Student: The target is avidin from Parashewanella, with this sequence: MKRLFHIAIFALSFTSLNTFCQSNFGARRLIGTWKNERGSTLTITQTENDDFIGTFITAVADTKSCIGYPIPFKGSSNGNALAISMSLKDCGSPTTIAMVGNVSKDNKTLDTIYLVQNKGLDSWKARITGHDLYFNVN

The starting nanobody is: QVQLVESGGGLVQPGRSLRLSCAASGYISKFAPWAWYRQAPGKQRELVASIVDEDFIYYADSVKGRFTISRDNGKNTVYLQMNSLKPEDTAVYYCNVNAQEYWGQGTQVTVSS

This is the structural model for those sequences.
């Protein structure tokens, strides 16, 4: 009875460590600064399993007060695939941004497709899609 | 838990300089961006400057060329050097880390004849 409890505790510890290490390796590799060709940055600073948080700073924006303005984002990963969402309300923009992307095996590039949606618009013309390639600058 | 403490504010004549400091207690990721914001009476809080690292620094147009943001990772501190101060710079100045995650209490800067 006491020996089974010790083995179960060890097994739970090993199982938790293995699961934590595998999940954190996937998301932990994302931690750092990613820059696109326009000079905008995604900085990923914290992970929990496959989830992560960070800050987006854009070098270009229709809303001038958003240039250089740190915008918090949340994201989720599944291996080298990821998704990110953010709202630009804090810098005075009506915009939300969603992106999905793929991180290269060598962790040097993040290839994204993004969708931009403005609040209060019913037309497809308020919805913009695009492609951004980010480079790990660490 | 992280706490931010701003210092270096005060009353100063136009054309003079001040240096604001913001020190963090606790862990801050070296990748986390820092920013200075200000809020004048009756106005919305506005971004003054932000820094990711030496290569990723942004300034509001109203302060560009006069203000310089910098950071000291070893001291867990960000600075704002404010030169050629104008009455329009009068505000409470706030530091922020990792977008809106952590905020300081603010330090008053008053530029008056």

Tutor: Every structure and binding effect here is a computed estimate, with no experimental test behind it.

Student: Numbering straight along each chain, the nanobody's A99 in CDR3 rests against target T55, P70 and P72. What does A99→I do?

Tutor: Computed binding goes down sharply, and no reliable bound arrangement emerges. Isoleucine probably needs more room than the threonine and prolines leave.

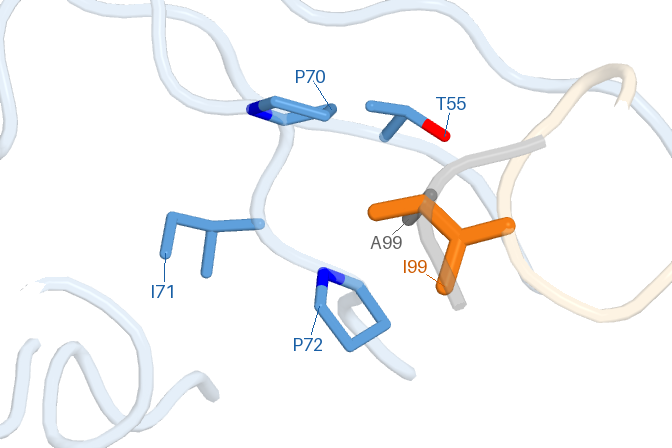
A99→I near target T55, P70, I71 and P72, with the old side chain in gray, the new one in orange and target residues in blue. In every panel, a dashed line is a polar contact in that particular model; the description keeps to bonds found in a majority of the models.

Student: What about A99→F together with E101→I? E101, also in CDR3, only grazes target Q46.

Tutor: The pair brings a large predicted loss, again with no dependable pose. The ring may crowd position 99, but its effect can't be separated from removing the charge at 101.

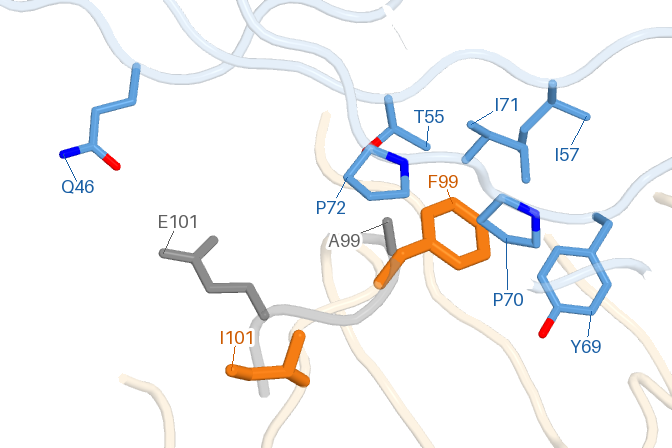
A99→F and E101→I, overlaid on the earlier design's pose, near target Q46, T55, P70 and P72.

Student: In CDR1, S29 lies against target T45. How does S29→P fare?

Tutor: It is computed to be strongly unfavorable, and the nanobody's placement becomes uncertain. Proline restricts the backbone and removes its amide hydrogen, which may disturb the loop's shape.

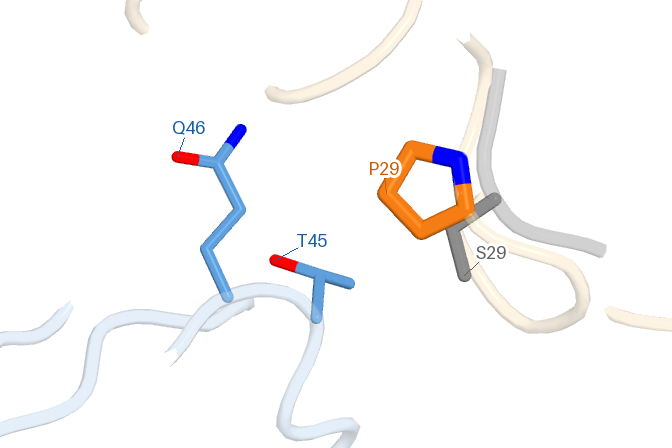
S29→P beside target T45 and Q46.

Student: And A99→V, at the alanine touching target T55, P70 and P72?

Tutor: The predicted effect is strongly negative, with no trustworthy complex. Valine is smaller than isoleucine, but both branch close to the backbone, so even this much bulk seems excessive.

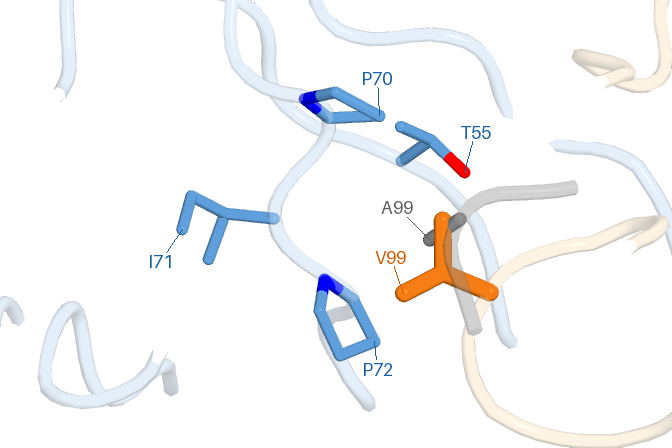
A99→V among target T55, P70, I71 and P72.

Student: The next variant combines Y58→F and E101→D. Y58 in CDR2 hydrogen-bonds to the backbone of target G39 and touches I57, A59, I67 and G68, while E101 skims target Q46.

Tutor: Computed binding goes up substantially, and this becomes the working design. F58 keeps the contacts with target I67 and G68, D101 makes no consistent contact, and the nanobody's N98 gains a backbone hydrogen bond with target T55.

The tyrosine's hydrogen bond is evidently dispensable here. Burying a hydroxyl costs it its bonds to water, so a plain ring may suit this spot, though neither mutation can be credited alone.

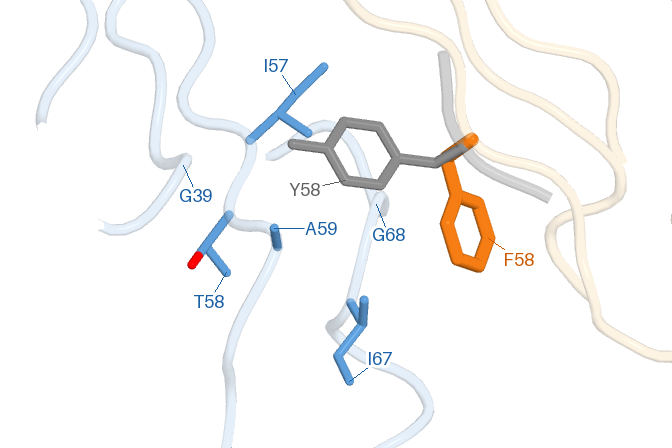
Y58→F near target G39, I57, A59, I67 and G68.

Student: On that background, what about F31→L with A35→V? In CDR1, F31 touches target I31, G32 and N138, and A35 sits against target P70.

Tutor: There is a large predicted loss, and the complex can't be placed reliably. Valine may push against the proline, or leucine may fit poorly at 31; this variant doesn't distinguish them.

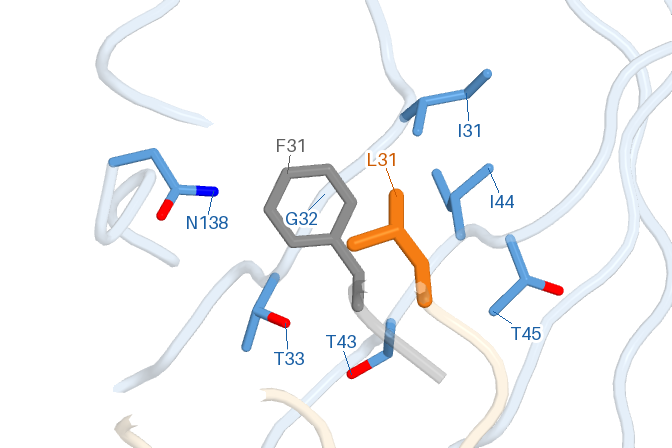
F31→L near target I31, G32, T33 and N138.

Student: Suppose only A35→P changes, at that contact with target P70.

Tutor: Computed binding falls steeply, leaving no convincing pose. Position 35 leads into a strand of the nanobody's fold, where proline could disrupt backbone hydrogen bonding.

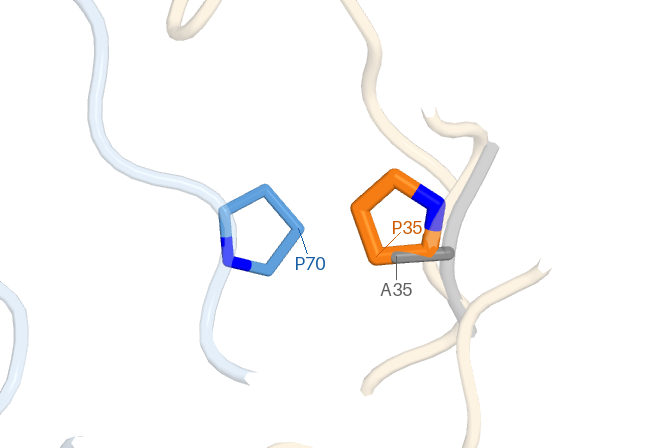
A35→P, overlaid on the earlier design's pose, beside target P70.

Student: V52 in CDR2 has only faint contact with target T33, T41, T43 and I57. What comes of V52→L?

Tutor: That is computed to be very unfavorable. L52 does settle against target T41, but the nanobody's P33 loses its contact with target T43. The longer side chain may prop the surfaces apart.

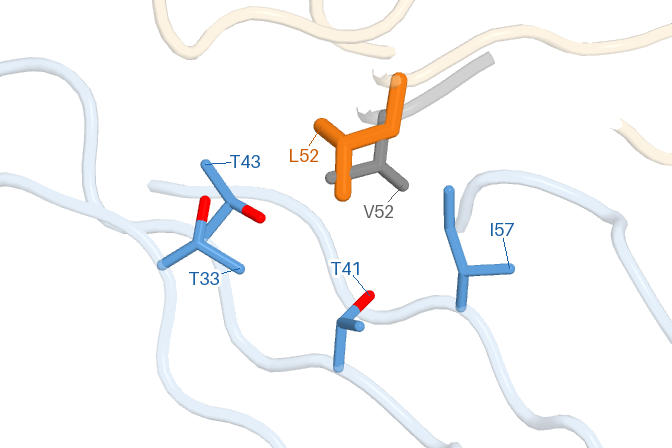
V52→L facing target T33, T41, T43 and I57.

Student: What happens with F31→N, replacing the ring that touches target I31, G32 and N138?

Tutor: It gives a predicted gain and becomes the working design. N31 just brushes target G32, T33, T43 and N138. Elsewhere, the nanobody's F56 picks up contact with target G39, while N98 loses hydrogen bonds to target T45 and T55, keeping the backbone one to T55.

These contacts don't readily explain the gain. Perhaps a small polar residue suits this largely polar patch better than a ring.

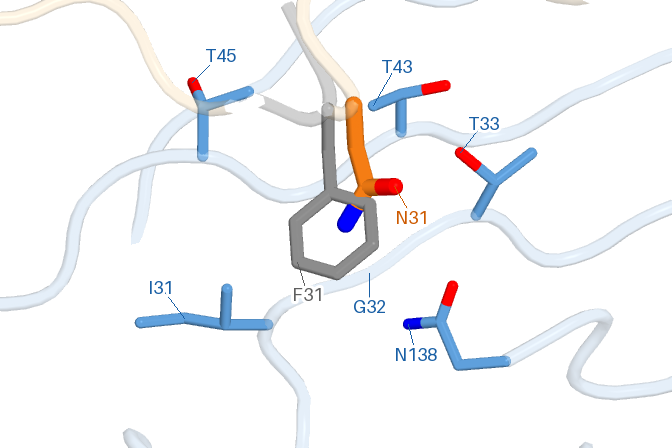
F31→N near target I31, G32, T33, T43 and N138.

Student: Now take F56→Y with A99→M. F56 in CDR2 lies on target G39, T41 and I57, and A99 now contacts target P70, I71 and P72.

Tutor: The predicted effect is heavily negative, with no credible bound arrangement. Methionine fits the pattern of larger residues struggling at 99, although the added hydroxyl at 56 could contribute.

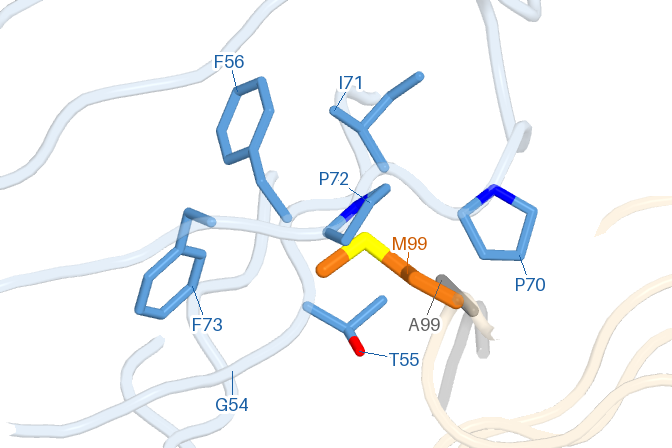
A99→M, overlaid on the earlier design's pose, near target T55, P70, I71 and P72.

Student: A32 in CDR1 is only just within reach of target T45. What does A32→S do?

Tutor: Computed binding stays about level, and the working design keeps alanine. Serine touches target T45 just as lightly, so its hydroxyl seems to add little.

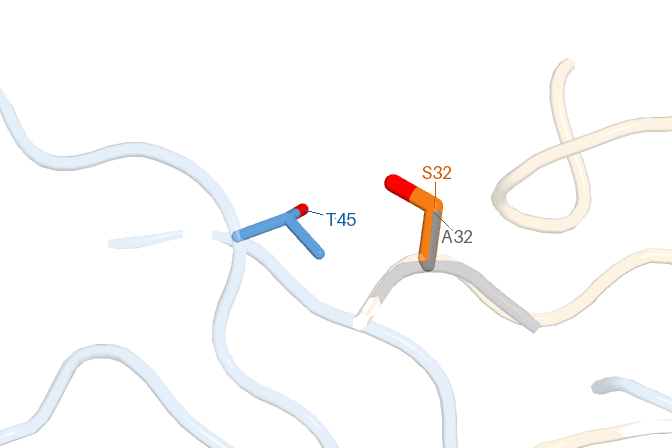
A32→S beside target T45.

Student: And F56→H, at the ring covering target G39, T41 and I57?

Tutor: The predicted effect is roughly neutral, so F56 stays. Histidine keeps contact with target T41, and both leans on and hydrogen-bonds to target K35, but gives up G39 and I57. The new polar interaction may simply offset the lost packing.

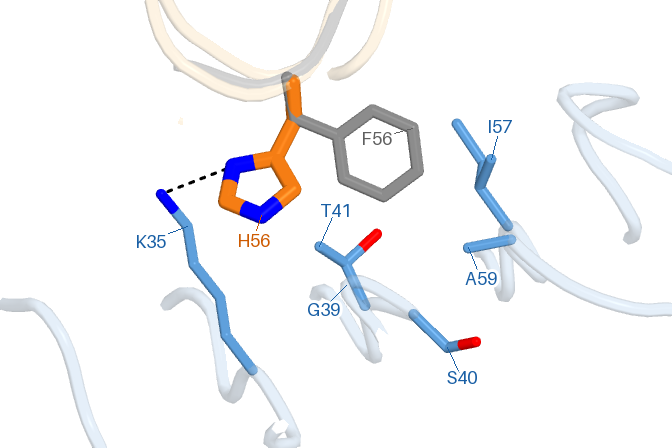
F56→H near target K35, G39, T41 and I57.

Student: How about D55→Y with N98→L? D55 in CDR2 grazes target K35, and N98 in CDR3 touches target T45 and has that backbone hydrogen bond with target T55.

Tutor: Together they bring a large predicted loss. Y55 finds no lasting contact, and L98 still touches target T45 but loses the hydrogen bond. Leucine may shift the loop, or removing a negative charge near the target's lysine may hurt; the two aren't separable here.

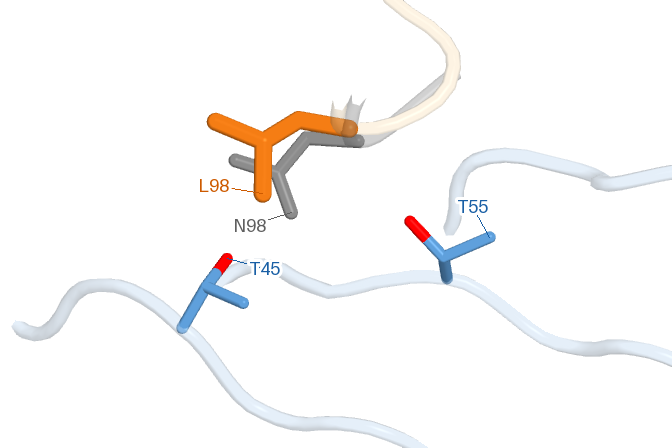
N98→L beside target T45 and T55.

Student: N31 lightly touches target G32, T33, T43 and N138. What follows from N31→K?

Tutor: Computed binding goes down, so N31 stays. Lysine rests against target N138 and hydrogen-bonds to it, and the nanobody's A99 gains contact with target T55, but F56 loses target G39. An exposed hydrogen bond may not repay the cost of pinning down a long, flexible side chain.

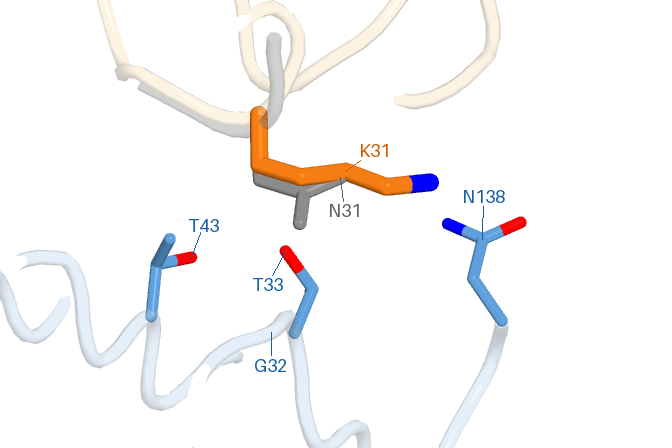
N31→K near target G32, T33, T43 and N138.

Student: P33 in CDR1 sits against target T43 and T55. What about P33→N?

Tutor: It is computed to be highly unfavorable, and the binding mode is no longer well defined. Proline probably supplies both a compact nonpolar surface and a rigid backbone, which asparagine lacks.

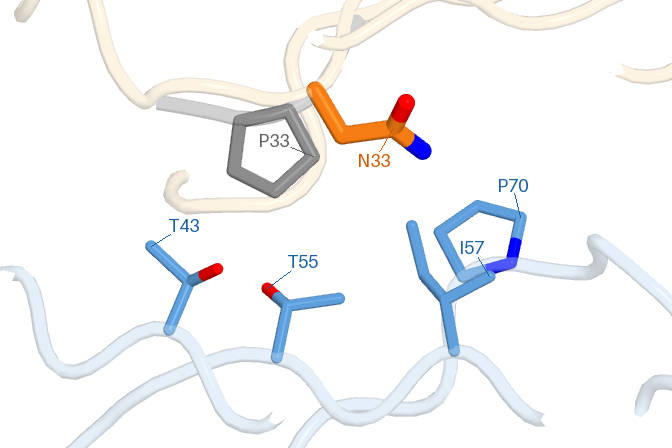
P33→N near target T43, T55, I57 and P70.

Student: And P33→E, against those same target threonines?

Tutor: Computed binding drops sharply, with no reliable pose. Glutamate likewise gives up the ring, and it may bury a charge with no partner.

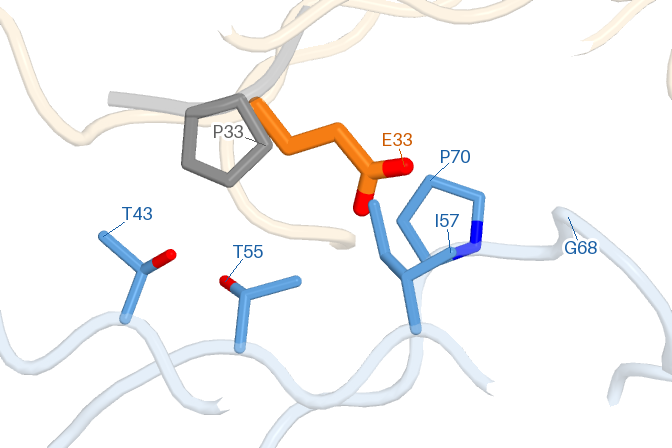
P33→E, overlaid on the earlier design's pose, near target T43, T55, I57 and P70.

Student: Which design comes out best overall?

Tutor: The one carrying Y58→F, E101→D and F31→N, with a large predicted gain over the start and a confidently modeled interface. Its sequence is: QVQLVESGGGLVQPGRSLRLSCAASGYISKNAPWAWYRQAPGKQRELVASIVDEDFIFYADSVKGRFTISRDNGKNTVYLQMNSLKPEDTAVYYCNVNAQDYWGQGTQVTVSS

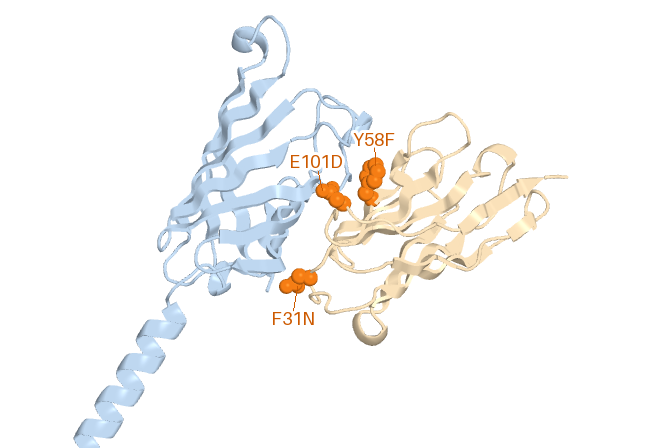
The whole final complex, with the target in pale blue, the nanobody in pale orange and side chains that differ from the start as orange spheres.

Student: So what does this target want from a binder?

Tutor: The predictions favor a close fit around the target's stretch from I67 to P72. The nanobody's A35 and A99 meet target P70, framework Y37 and L47 cover target Y69, and S50 hydrogen-bonds to the backbone of target G68. F58 lies on target I67 and G68, though its benefit is seen only alongside D101.

On the neighboring strands, they favor proline at 33 against target T43 and T55, and N98 with its backbone hydrogen bond to target T55. Either phenylalanine or histidine serves at 56, over target T41, and D53 forms a salt bridge with target K35. At 31, small, polar asparagine does better than phenylalanine or lysine. Y37, L47, S50 and D53 are never varied, so only their modeled contacts support them.

The predictions argue against extra bulk at 99 or 52, proline at 29 or 35, and polar or charged replacements for P33. Across these variants, preserving the close fit appears to matter more than adding hydrogen bonds.